# Side-chain swaps in a minibinder against ribosomal protein uL24

The target is large ribosomal subunit protein uL24 from Geobacter metallireducens.

Target sequence: MLDKKFHVKKGDTVSVIAGKDKSKTGKVIRILPKKDGVLVEGLNMVKRHMRARGNEPGGIVEKENPLHVSNVMLYCDKCKKPVRSKMNVLEDGKKVRVCIKCGDSFDK

Starting minibinder, the first parent: GGPPPASTEQYYEAYFEVEDYAEEYGAEELFNIAKEFFEEENARISDDEIREMVDDILDYEAQ

Computed backbone of the complex, before any changes:
């Protein structure tokens, strides 16, 4: 089991900073740590062949393909742009990621 | 000698191919599906790495 830490987590809103989806935003739906990959809803779409399953026919569907984590940044809703984060320590000692620009928390 | 190392693209192609079978098969069968994929691609990957892939797929599916 890999014990890797990335700057983004499932559920974060991120912006793509390089490649064909540059400047587009989406929600992280899955982290794939082995190859430093991230699936972002609606971004990096490819066509994939799916098998028939039960009452669902098979066929070609569009699915997200992994992006490398270095090509995404957290998107700050307050600043309306991709930003870096830093750790902030709450009153109870818990550490949360906050926007380096405005201090808004990514960990609600 | 031997085949070149599997690329990240080949790894993910196998990953999602194997995941498509995960509702029907257990770990041993998924391992064999993945191993056959890489053999057909002429791409080198260790048995340990395939097991990690299969384990990751099964852990995600169990959420």

All structures and changes in binding described here are computed predictions, and none is a laboratory measurement.

1. T8E + F16W alters the binder's first helix, where T8 grazes target K35 and F16 rests against target L39, R48 and P66. The mutant is much less likely to bind, by the model, and is dropped. It has no reliable placement on the target. Tryptophan may be too bulky for the patch that phenylalanine covers, although the new charge at position 8 could also contribute.

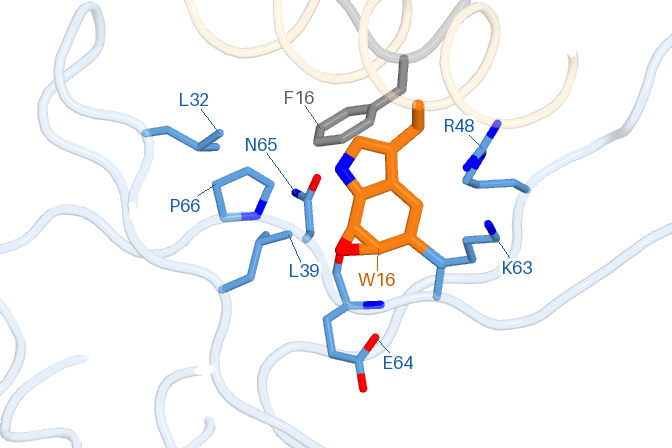
F16W is shown with the old side chain in gray, the new one in orange, and target residues including L39, R48 and P66 in blue. The close-ups each come from a single predicted structure, whose polar contacts are dashed; some don't hold up in repeat predictions, and the text doesn't count them.

2. F16L + E19F changes the same binder ring over target L39, R48 and P66, along with E19, which forms a salt bridge to target R30 one helical turn away. This is a far poorer predicted binder, so the parent stays. The model cannot dock it with confidence. Leucine offers less flat packing surface, and phenylalanine cannot replace an acid in an ion pair, so either swap could be responsible.

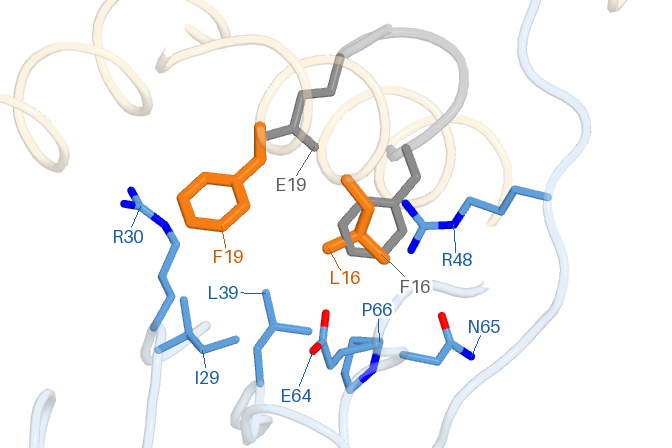
F16L + E19F appears with target R30, L39, R48 and P66.

3. E24R + I57V reverses the charge of a first-helix glutamate paired with target R51 and shortens a third-helix residue that has no consistent target contact. The mutant is expected to be a weaker binder and is not kept. Its position on the target is uncertain. Repulsion between the new arginine and target R51 is plausible, but valine might also loosen the binder's own packing.

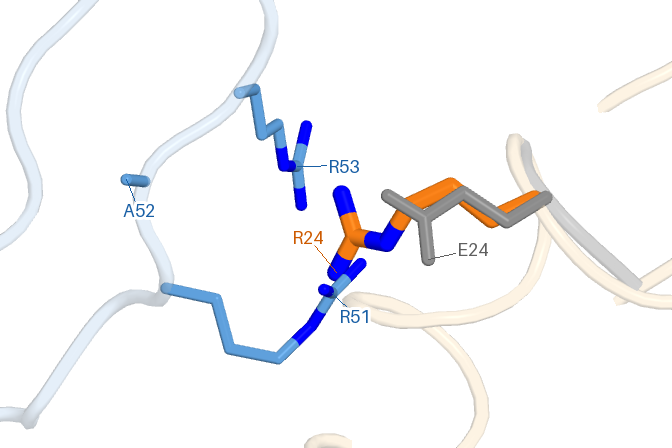
E24R is overlaid on the parent's pose beside target R51, A52 and R53.

4. Y60W enlarges a ring on the binder's third helix that lies against target R30. Predicted binding is about the same, and the parent is retained. The tryptophan still meets target R30 and also reaches target K10. Either aromatic face seems adequate beside the arginine, and the added contact brings no evident benefit.

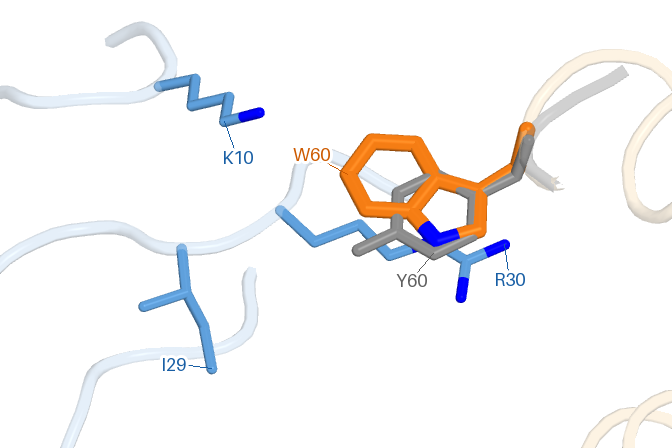
Y60W is drawn with target K10, I29 and R30.

5. Y11R replaces a first-helix tyrosine that leans on target K34 and K35. By the model, this swap makes binding far less likely, and it is discarded. No dependable complex emerges. A ring can lie along the hydrocarbon stems of lysines without opposing their charge, whereas arginine probably gives up some of that packing and is repelled by their tips.

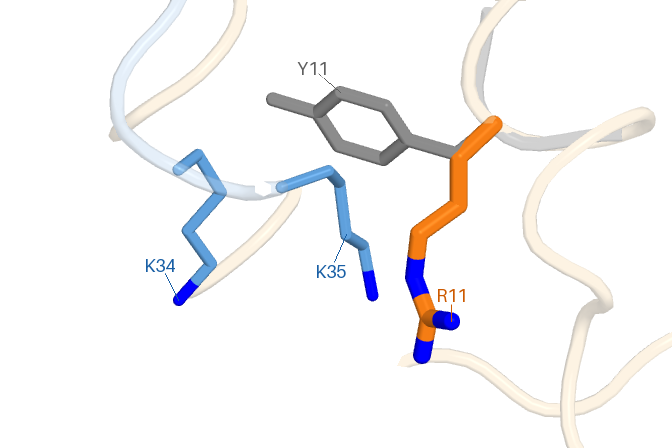
Y11R is superimposed on the parent's pose next to target K34 and K35.

6. Q63Y puts a ring on the binder's last residue, which lies beyond the third helix and makes no lasting contact with the target. The result is a poorer predicted binder, so Q63 remains. The model no longer settles on a binding arrangement, and the parent's contacts do not explain why.

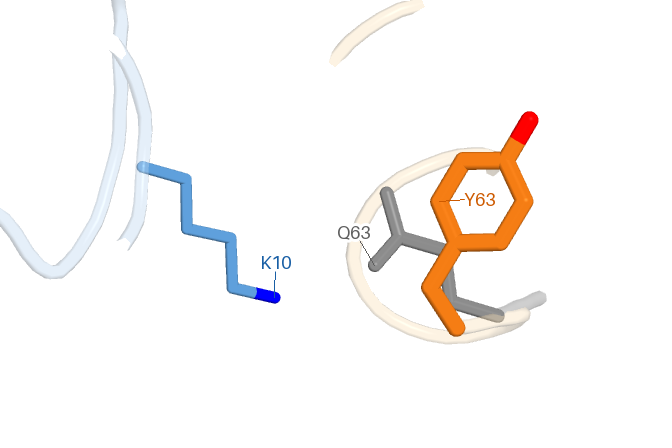
Q63Y is shown with target K10.

7. E52S + Y60R changes the binder's third helix, where E52 forms a salt bridge with target K34 and Y60 lies against target R30. Binding is expected to be much weaker, and neither swap is kept. The new contacts cannot be read reliably. Removing an acid and adding a base both make the binder less complementary to a positive surface, which is a likely cause, though their effects cannot be separated.

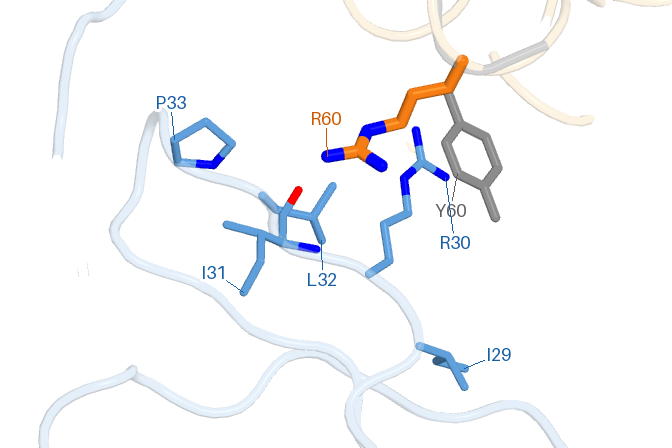
Y60R is laid onto the parent's pose near target R30, L32 and P33.

8. Y60W + E61V combines the larger ring beside target R30 with a swap at the neighboring binder glutamate, which has no regular partner on the target. This mutant is more likely to bind, by the model, and becomes the parent. W60 rests on target R30, while V61 makes no persistent contact. Since Y60W alone changed little, the gain appears to need E61V. The contacts offer no explanation, so an effect within the binder is possible.

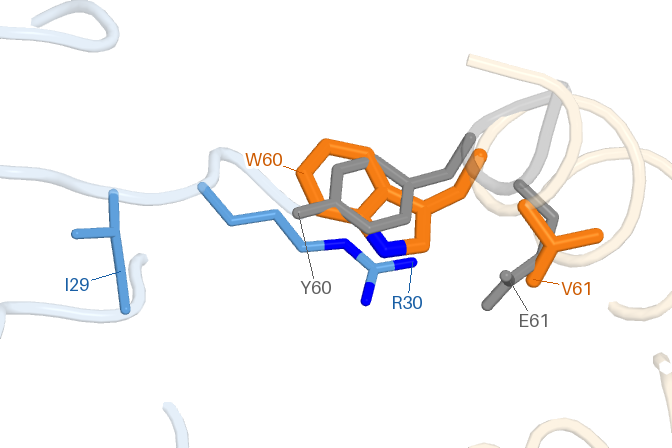
Y60W + E61V is drawn with target I29 and R30.

9. Y12W widens a first-helix ring that sits among target L32, K35 and P66. The mutant is about as good a predicted binder as the parent, which keeps Y12. Tryptophan touches the same target residues as tyrosine, suggesting that this largely nonpolar patch accepts either large aromatic and does not depend on the tyrosine hydroxyl.

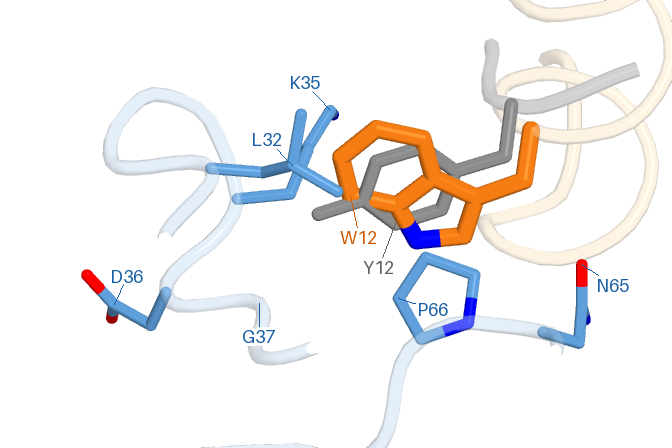
Y12W appears among target L32, K35, G37 and P66.

10. T8E + E19W adds an acid at binder T8, which brushes target K35 in the starting design, and removes the acid paired with target R30. The model rates binding as much less likely, and the parent stands. No trustworthy pose is found. As in mutant 2, loss of the E19 salt bridge is a reasonable suspect, but T8E was also part of mutant 1 and cannot be cleared.

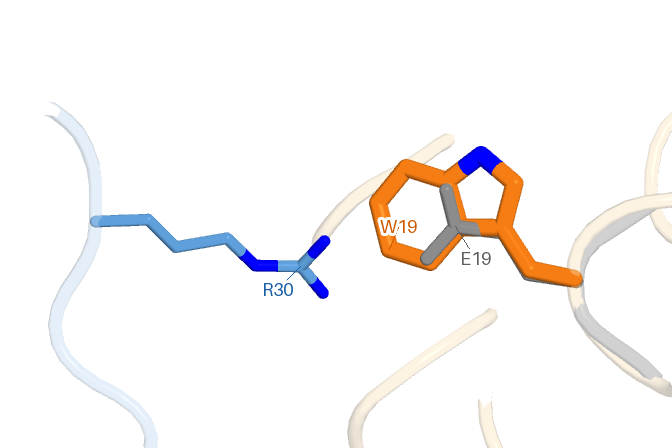
E19W is overlaid on the parent's pose beside target R30.

11. E19M changes only the binder glutamate that pairs with target R30, substituting a flexible, uncharged chain of similar length. It gives a far poorer predicted binder and is set aside. The model cannot place it securely. With no second swap involved, this points to the negative charge at position 19 as the feature that matters, in keeping with the mutants that carried phenylalanine or tryptophan there.

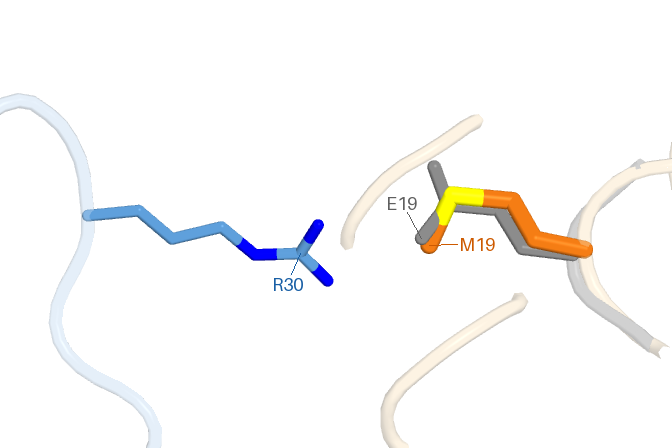
E19M is shown on the parent's pose with target R30.

12. E49Y replaces a third-helix glutamate that lies against target K34 and forms a salt bridge with target K35. A much weaker binder is expected, so E49 stays. The tyrosine does pack against both lysines, and it hydrogen-bonds to target K35. These neutral contacts apparently cannot make up for the lost charge pairing, even though the side chain looks well accommodated.

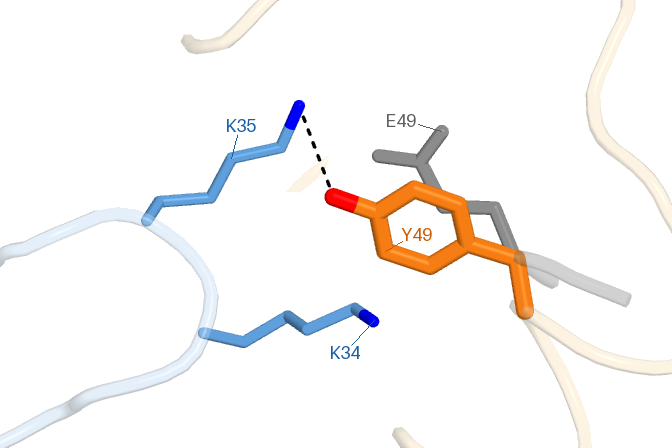
E49Y is drawn beside target K34 and K35.

13. F16Q + E23W puts a polar amide where the binder meets target L39, R48 and P66, and a large ring in place of a glutamate that only skims target R53 in this parent. The mutant is far less likely to bind, by the model, and is dropped. Its docking is unresolved. Glutamine is probably a poor match for leucine and proline, while E23W removes an acid near target arginines, and either could account for the loss.

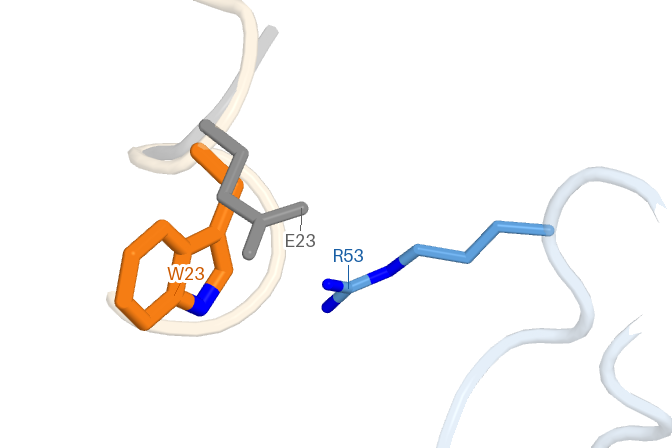
E23W is superimposed on the parent's pose next to target R53.

14. W60Y restores the binder's original ring at the contact with target R30 while leaving V61 in place. Expected binding is essentially unchanged, and the parent keeps W60. Tyrosine packs against the same arginine. This agrees with mutant 4 and strengthens the inference that E61V supplied the gain in mutant 8.

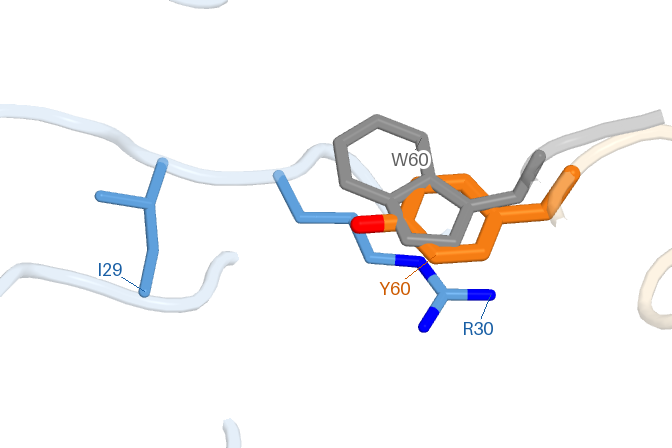
W60Y appears with target I29 and R30.

15. F16M + D20E changes the binder ring over target L39, R48 and P66 and lengthens the aspartate a turn away. That aspartate forms salt bridges and backbone-involving hydrogen bonds with R51 and R53 in a target loop. The mutant is a much poorer predicted binder and is not carried forward. M16 keeps the ring's partners, but the binder shifts, and E20 instead touches target M50 and pairs with target K63. Binder Y21 and E24 lose target R51, binder Y12 leaves target L32 for G37 and the K35 backbone, and binder E17 reaches target M50. The longer acid may not fit the loop's hydrogen-bond geometry despite its unchanged charge, though methionine could share the blame.

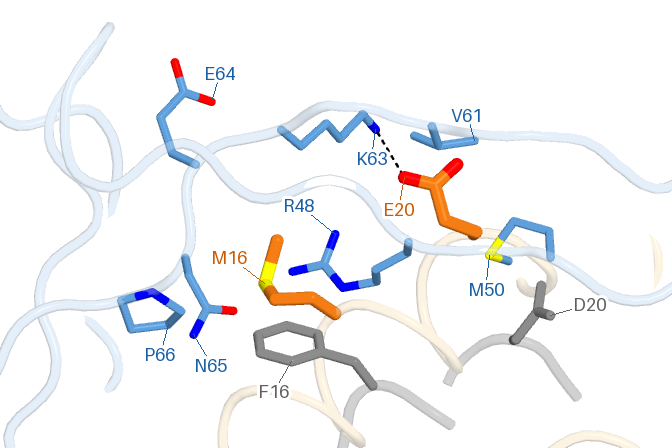
F16M + D20E is shown with target R48, M50, K63 and P66.

16. D56E lengthens a third-helix acid that makes only glancing contact with target L32. The mutant is expected to be a stronger binder and takes over as the parent. E56 now packs against target P33. The extra methylene probably lets the side chain reach this loop while keeping a negative charge near its lysines.

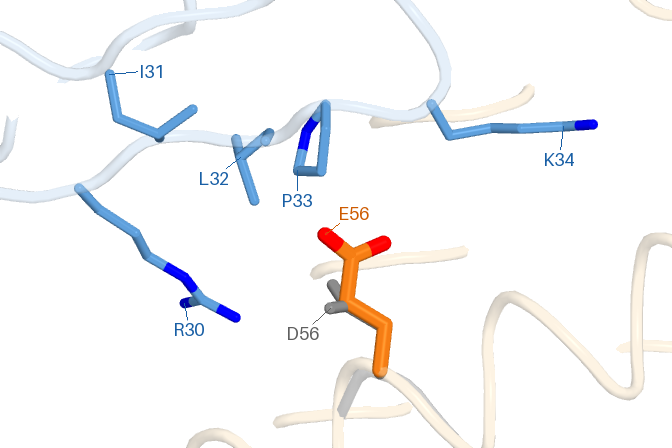
D56E is drawn with target L32, P33 and K34.

17. Y12W + E23D enlarges the binder ring among target L32, K35 and P66 and shortens the first-helix acid that pairs with target R53 in this parent. Together they give a better predicted binder, which becomes the parent. W12 keeps the old contacts and adds target G37, while D23 bridges to both target R51 and R53. Binder D20 gives up its salt bridge to target R51, and binder E56 gains packing against target L32 and K34 and a hydrogen bond to the K34 backbone. Y12W alone was neutral on an earlier parent, so the benefit may come from E23D or from the swaps acting together.

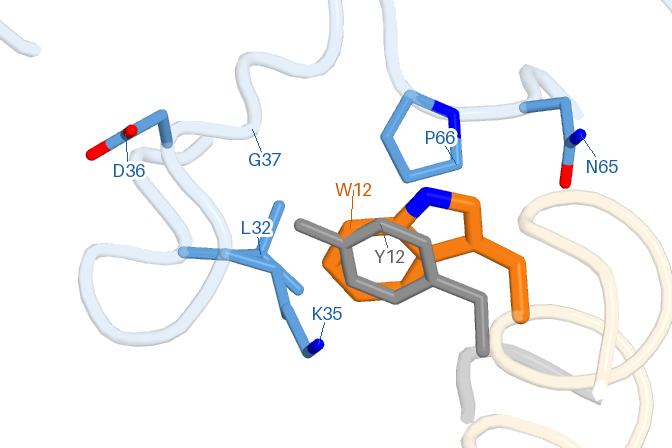
Y12W is shown amid target L32, K35, G37 and P66.

18. W12V puts a small, branched side chain where the binder's tryptophan spans target L32, K35, G37 and P66. By the model, binding becomes much less likely, and W12 is retained. No convincing pose remains. Valine probably cannot cover a patch that both tyrosine and tryptophan reach, and it is also less favorable in a helix.

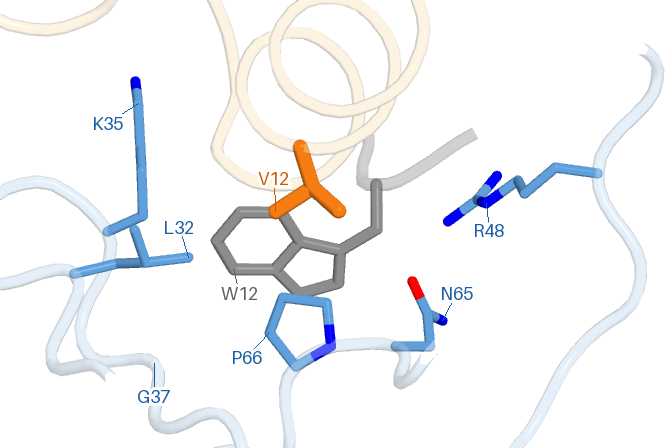
W12V appears with target L32, K35, G37 and P66.

The best design overall is mutant 17, which carries Y12W + E23D + D56E + Y60W + E61V. It is a far better predicted binder than the starting design, and its interface is modelled with confidence.

Final sequence: GGPPPASTEQYWEAYFEVEDYADEYGAEELFNIAKEFFEEENARISDDEIREMVDEILDWVAQ

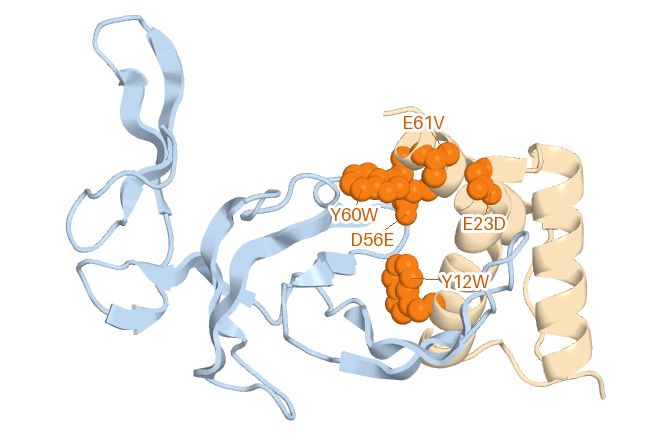
The whole final complex is shown with the target in pale blue, the binder in pale orange, and the side chains that differ from the start as orange spheres.

Against this target, the predictions favor aromatic packing flanked by acids that meet its lysines and arginines. The binder's first helix supplies most of the rings. Position 12 suits tyrosine or tryptophan over target L32, K35 and P66. Y11 lies along target K35, and Y15, which was never varied, touches target L32 and hydrogen-bonds to target R30. Phenylalanine is the safest choice at position 16, over target L39, R48 and P66, although every replacement there came with a second swap. On the third helix, position 60 takes tyrosine or tryptophan against target R30.

Among the binder's acids, the clearest cases are E19 opposite target R30 and E49 opposite target K35. D20, D23 and E24 engage the target loop bearing R51 and R53. The preferred length seems to depend on the site, with glutamate favored at 56 and aspartate at 20 and 23, though those last two rest on paired swaps. Valine is favored at 61 for reasons the contacts do not reveal.

The predictions argue against replacing salt-bridging acids with neutral side chains, placing arginine opposite the target's basic residues, or trading the central aromatics for small side chains. A new contact alone is no assurance of better predicted binding, especially when it costs a charge pair.